Scientist: The target is a Gp36 family phage protein from Bacillaceae.

Target sequence: MYTSPATIRIVMRKLPPSITDQEINYFILKADALINGMLGEMFEIPFLIIPQLIQDISTDLAIYFLAESVYSSQKPNLDEVYTKMYDRAMGYLQKIIDGDITLKLPSGVPVEQKSTAGFASTNDQQIFNYEDPEW

Starting minibinder sequence: RKKAWYEILMDLNLLALMLQQTGKDDVVDDVQNIIKKVYKIRRRERKNKDSDDDKIDKELKKVIKALEKIAKKVGPKDVIAQDIIKEIIKLIKS

Colleague: Every structure and binding outcome here comes from prediction, not measurement.

Scientist: Would replacing the binder's Tyr39 with Gln make it bind better or worse than the starting design?

Colleague: Neither; Tyr39 to Gln is predicted to bind about the same, so the start remains the working design. In helix 2, the tyrosine hydrogen-bonds to the backbone of target Gly37 and rests against Gly40 and Glu41. Glutamine keeps only the Glu41 contact. The binder shifts, and its Arg46 takes over Arg43's salt bridge to target Glu41, a rearrangement that may cushion the loss.

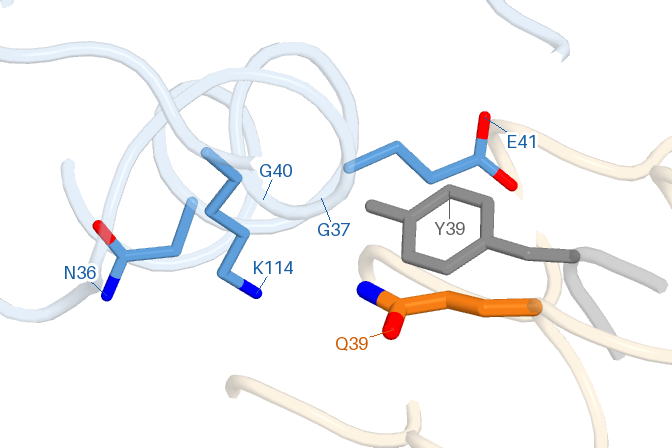
Binder Tyr39 to Gln, with the old side chain gray, the new one orange, and target residues including Gly37, Gly40 and Glu41 blue. Only one of the repeated predictions is pictured each time, with dashes for its possible hydrogen bonds; only those that persist from model to model count as bonds in the text.

Scientist: Does Leu17 to Asn in the binder weaken the interaction?

Colleague: Yes, the predicted interaction weakens, and leucine stays. From helix 1, it fits against target Leu29, Asp32 and Ala33. Asparagine, in a shifted pose, holds only Leu29, adding a hydrogen bond to its backbone. That bond apparently does not repay the lost nonpolar contact.

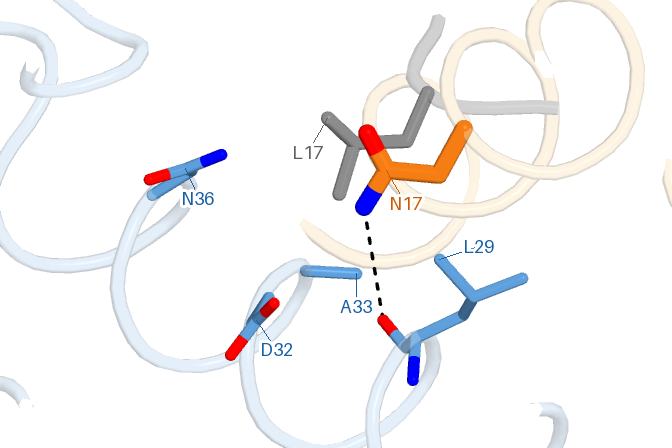
Binder Leu17 to Asn, beside target Leu29, Asp32 and Ala33.

Scientist: Do Arg1 to Ser, Ala4 to Asp and Met18 to Leu together make the association less stable?

Colleague: No, the modelled association becomes more stable, and this variant is now the working design. Binder loop positions 1 and 4 have no lasting target contact before or after. In helix 1, Met18 grazes target Tyr26 and Leu29, while leucine grazes only Leu29. Binder Leu9 gains contact with target Gly37, and binder Gln21 eases off target Leu29. These small changes do not clearly explain the gain, and no one replacement can take the credit.

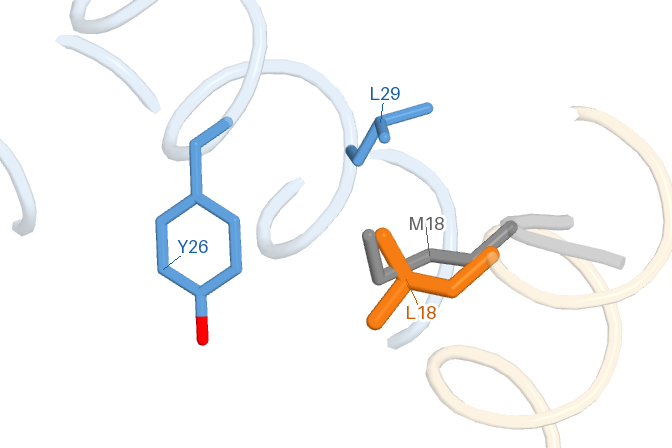
Binder Met18 to Leu, beside target Tyr26 and Leu29.

Scientist: On this new background, does Leu17 to Asn leave the target bound more firmly?

Colleague: No, less firmly in the prediction, so it is dropped. Asparagine again gives up target Asp32 and Ala33 for a backbone hydrogen bond to Leu29, and binder Leu9 loses target Gly37. The repeat suggests that leucine suits this patch better than a small amide does.

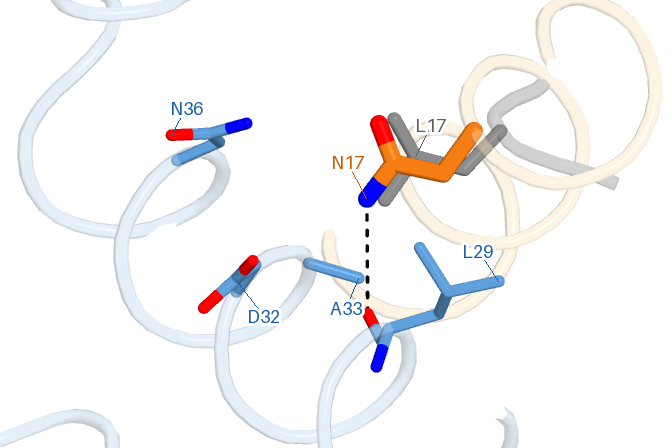
Binder Leu17 to Asn, with target Leu29, Asp32, Ala33 and Asn36.

Scientist: Does combining Asn13 to Lys, Leu14 to Ile and Leu18 to Val compromise binding?

Colleague: Yes, predicted binding suffers greatly, and none is kept. All three lie in binder helix 1, where Asn13 meets target Ala33 and Asn36, Leu14 meets target Leu29 and Lys30, and Leu18 brushes that same Leu29. The variant cannot be placed reliably, so its contacts are unknown. Isoleucine and valine branch near the backbone and favor helices less than leucine does, which might contribute.

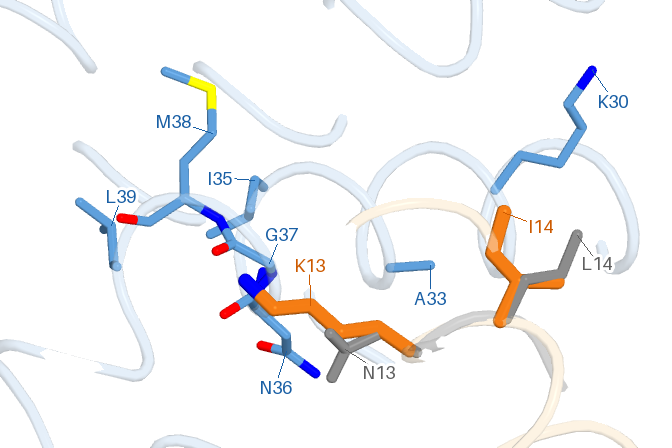
Binder Leu14 to Ile and Asn13 to Lys, near target Lys30, Ala33 and Asn36.

Scientist: Is the variant with Gln21 to Tyr, Tyr39 to Val and Arg43 to Thr a better binder?

Colleague: No, it is predicted to be far poorer, and the working design stands. The pose moves, and binder Tyr21 lies against target Leu29, which glutamine only skimmed, and hydrogen-bonds to target Asn25. Binder Leu18 also settles onto target Tyr26 and Leu29. However, Val39 loses the tyrosine's hydrogen bond and scarcely reaches target Glu41, while Thr43 loses the salt bridge to it. Binder Leu9 and Leu17 leave target Gly37 and Leu29, respectively. The losses seem to outweigh the gains.

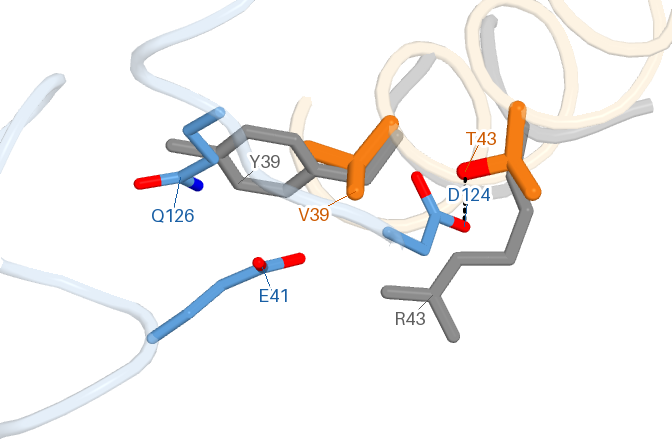
Binder Tyr39 to Val and Arg43 to Thr, with target Glu41, Asp124 and Gln126.

Scientist: Would the Asp50 to Gly variant bind better or worse than the working design?

Colleague: Neither; it is expected to bind about the same and is not adopted. Neither residue at this binder loop position engages the target steadily. Binder Leu18 makes fuller contact with target Leu29, without evident benefit.

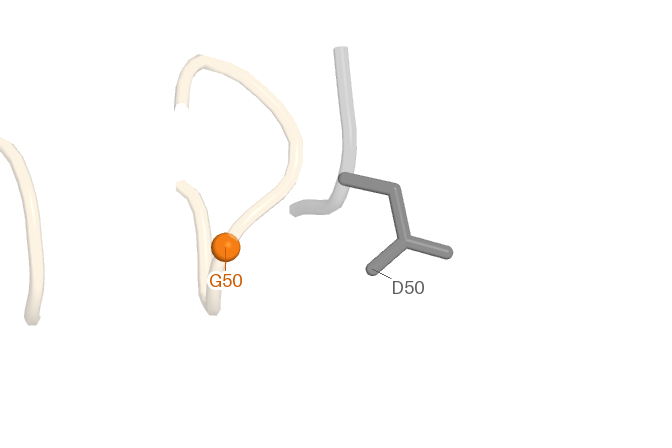
Binder Asp50 to Gly, with no target residue near enough to draw.

Scientist: Does Tyr39 to Lys weaken the interaction?

Colleague: Yes, the computed interaction is far weaker, so tyrosine stays. It spans target Gly37, Gly40 and Glu41, whereas the lysine variant has no dependable placement. A positive charge near Glu41 might look attractive, and glutamine was tolerated in the starting design, so losing the ring is probably not the whole reason. The contacts leave the cause open.

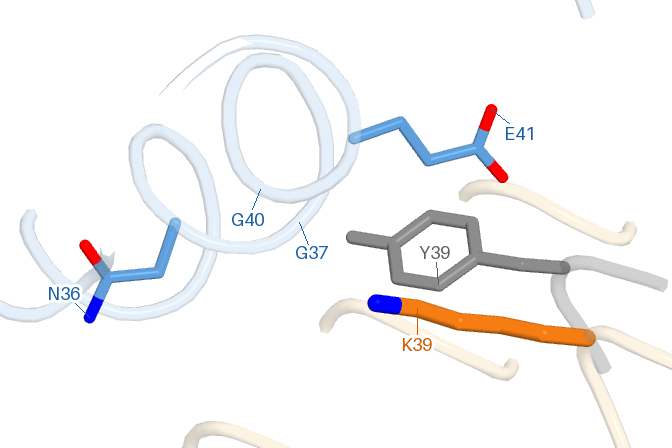
Binder Tyr39 to Lys, beside target Gly37, Gly40 and Glu41.

Scientist: Do Asn13 to Gln, Leu17 to Gln and Gln21 to Tyr make the association less stable?

Colleague: No, predicted stability is about the same, and the working design is unchanged. Gln13 preserves the contacts with target Ala33 and Asn36. Gln17 retains only a light touch on target Leu29, while Tyr21 leans on it more fully than glutamine did. The binder also moves, bringing its Lys37 and Val63 against target Trp135. These additions may offset the loss of Leu17's contacts.

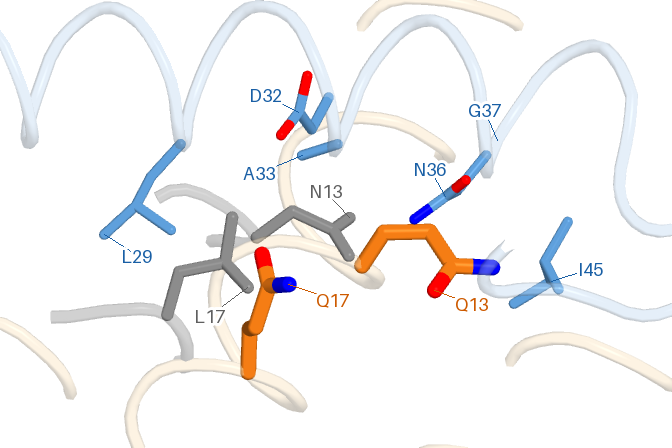
Binder Asn13 to Gln and Leu17 to Gln, near target Leu29, Asp32, Ala33 and Asn36.

Scientist: Is the target held more firmly with Leu9 to Tyr, Met10 to Gln and Lys40 to Phe?

Colleague: No, far less firmly by prediction, so all three are set aside. In the working design, Leu9 sits against target Gly37, Met10 against target Ala33 and Leu34, and Lys40, in helix 2, against target Trp135. No trustworthy pose emerges for the variant. Crowding at the glycine or a polar amide on a nonpolar patch could hurt, but the effects cannot be separated.

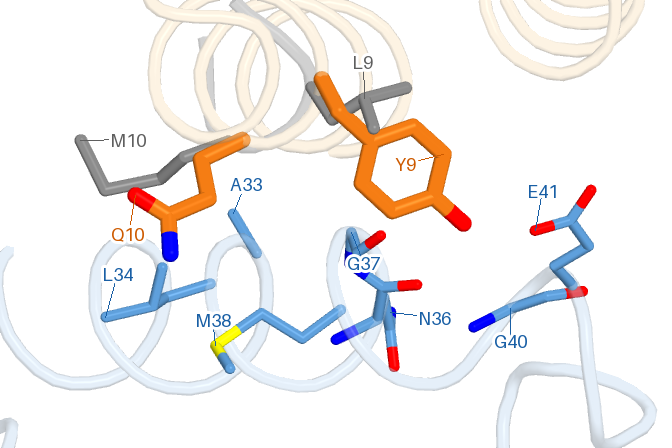
Binder Met10 to Gln and Leu9 to Tyr, near target Ala33, Leu34 and Gly37.

Scientist: Do Leu14 to Tyr, Tyr39 to Asn and Arg43 to Met compromise binding?

Colleague: Yes, modelled binding falls sharply, and none carries forward. Binder Leu14, which touches target Leu29 and Lys30, becomes bulkier. The side chain reaching target Gly37 becomes shorter, and methionine cannot form Arg43's salt bridge to target Glu41. Disturbing both helices may be too much, though the new pose is too uncertain to tell.

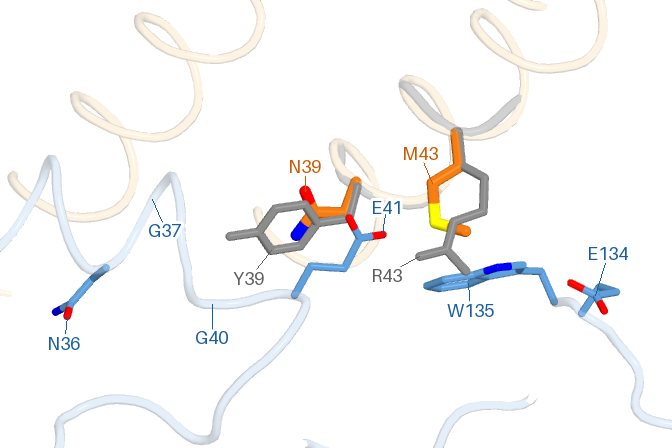
Binder Tyr39 to Asn and Arg43 to Met, near target Gly37, Gly40 and Glu41.

Scientist: Do Leu9 to Gln, Asn13 to Glu and Arg43 to Gln make a better binder?

Colleague: No, a far poorer one in the prediction, so the working design holds. The original residues contact the target at Gly37, at Ala33 and Asn36, and at Glu41, respectively. The variant's contacts cannot be assigned with confidence. It is more negatively charged, which may be unwelcome on a target face bearing Asp32 and Glu41.

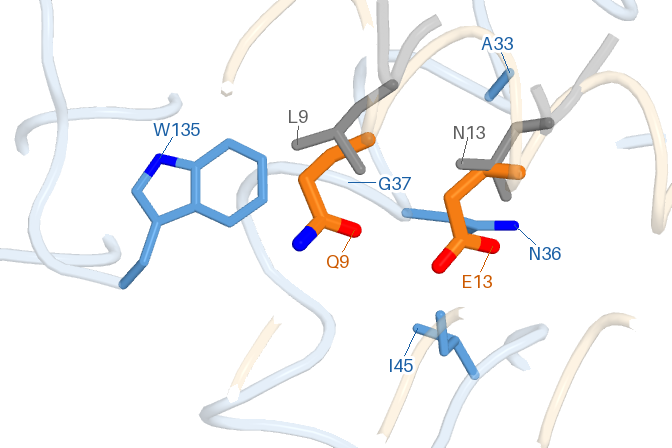
Binder Asn13 to Glu and Leu9 to Gln, near target Ala33, Asn36 and Gly37.

Scientist: Would the Tyr6 to Ile variant bind better or worse?

Colleague: Far better, according to the prediction, and it becomes the working design. In helix 1, Tyr6 rests on target Met38, whereas isoleucine only brushes target Leu34 and Met90. Elsewhere, binder Lys37 gains contact with target Trp135. A smaller nonpolar side chain may let the binder seat more comfortably, but the contacts alone do not explain so large a gain.

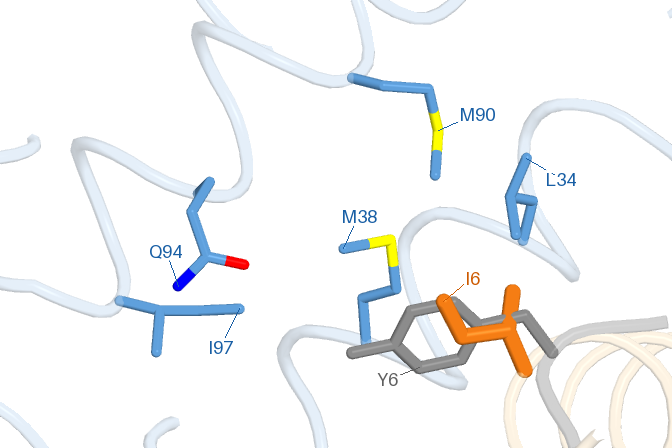
Binder Tyr6 to Ile, beside target Leu34, Met38 and Met90.

Scientist: Do Lys37 to Arg, Lys47 to Met and Lys49 to Gly weaken the interaction?

Colleague: No, the predicted interaction is essentially unaffected, and the lysines remain. The pose shifts, and Arg37 in helix 2 lacks lysine's contact with target Trp135, suggesting that this contact is dispensable. Binder loop positions 47 and 49 have no persistent target partner in either form.

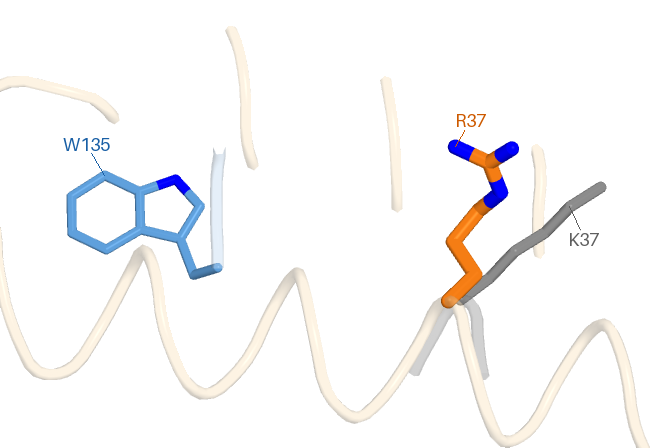
Binder Lys37 to Arg, with target Trp135.

Scientist: Does Leu17 to Trp make the association less stable?

Colleague: Yes, it is computed to be much less stable, so leucine is retained. Of the target's Leu29, Asp32 and Ala33, tryptophan keeps only Leu29. The binder moves, its Ile6 closing on target Leu34 and its Lys37 leaving target Trp135. The large ring probably fits poorly here, so being hydrophobic is not enough.

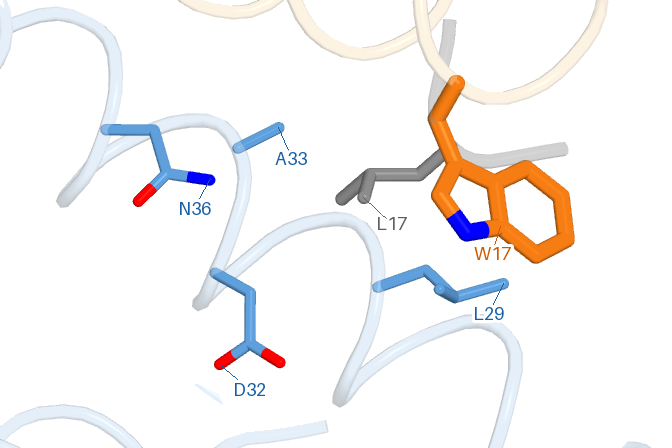
Binder Leu17 to Trp, beside target Leu29, Asp32 and Ala33.

Scientist: Do Leu14 to Ile, Gln21 to Leu and Arg43 to Ile leave the target bound more firmly?

Colleague: No, the expected hold is far looser, and none is kept. Beforehand, binder Leu14 lies against target Leu29 and Lys30, while Gln21 and Arg43 just skim target Leu29 and Glu41, respectively. The variant has no convincing bound arrangement. Every variant altering Leu14 or Arg43 has fared much worse, but neither has been replaced alone.

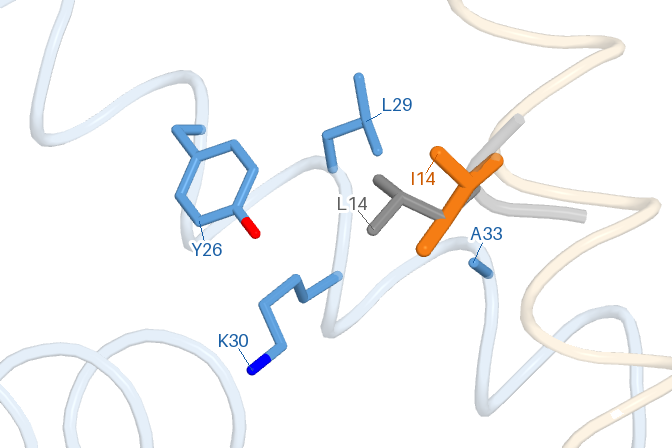
Binder Leu14 to Ile, beside target Tyr26, Leu29, Lys30 and Ala33.

Scientist: Does Lys47 to Ala compromise binding?

Colleague: No, its predicted binding matches the working design, which stays as it is. Neither side chain makes steady target contact from this binder loop, so the lost charge seems to matter little.

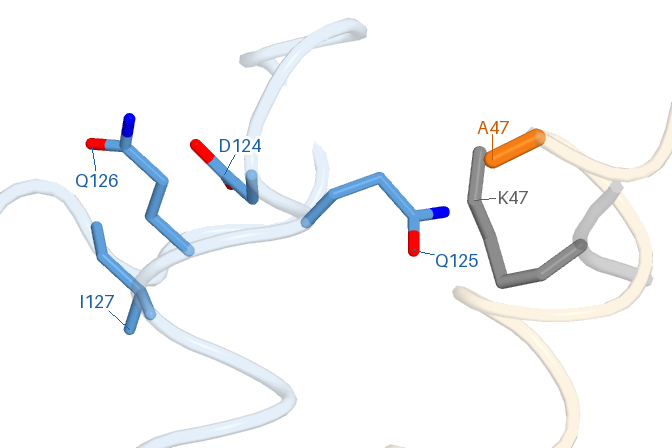
Binder Lys47 to Ala, with target Asp124, Gln125, Gln126 and Ile127.

Scientist: Is the Arg46 to His variant a better binder?

Colleague: No, the two are predicted to be on par, and arginine stays. From helix 2 it only grazes target Glu41, and histidine has no lasting contact, so there is apparently little to lose.

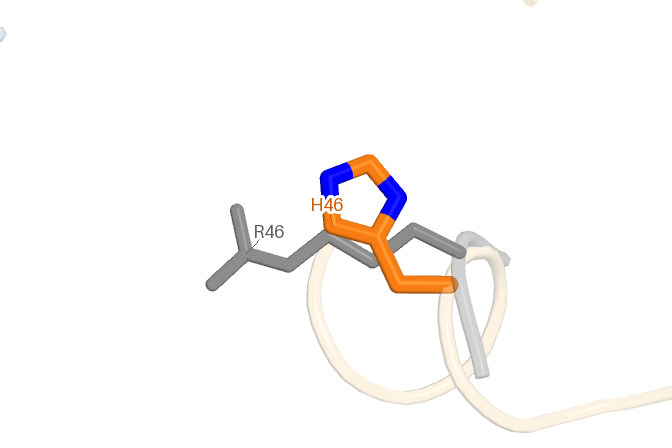
Binder Arg46 to His, with no target residue close enough to show.

Scientist: Which design is best overall?

Colleague: The one carrying Arg1 to Ser, Ala4 to Asp, Tyr6 to Ile and Met18 to Leu. It is predicted to bind far better than the start, with a confidently modelled interface.

Final sequence: SKKDWIEILMDLNLLALLLQQTGKDDVVDDVQNIIKKVYKIRRRERKNKDSDDDKIDKELKKVIKALEKIAKKVGPKDVIAQDIIKEIIKLIKS

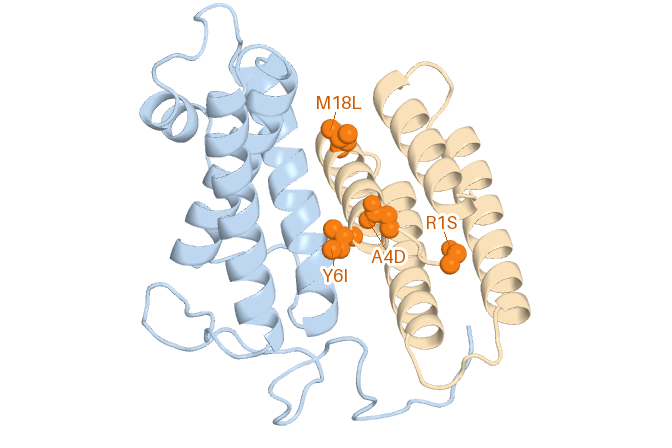
The final complex, with the target pale blue, the binder pale orange and side chains that differ from the start as orange spheres.

Scientist: What does this target want from a binder?

Colleague: The predictions favor a mostly nonpolar helix face of medium-sized side chains along the target's stretch from Leu29 to Gly37. Binder Leu9 meets target Gly37, Met10 covers target Ala33 and Leu34, Leu14 meets target Leu29 and Lys30, and Leu17 spans target Leu29, Asp32 and Ala33. A neutral amide at binder position 13 suits target Ala33 and Asn36. Isoleucine in place of tyrosine at position 6 gives the clearest single gain.

On helix 2, they favor keeping Tyr39, which in the final model hydrogen-bonds to the backbone of target Asn36 and Gly37, and the arginines near target Glu41, where binder Arg42 forms the salt bridge. Binder Lys37, Ile41 and Glu59 also contact target Trp135, though Lys37 appears replaceable.

The predictions disfavor asparagine or tryptophan at binder position 17 and lysine at 39, although glutamine is tolerated at 39 alone and at 17 alongside other replacements. Changes at positions 46, 47, 49 and 50 make little difference, while replacing several interface residues at once usually costs a great deal of predicted binding.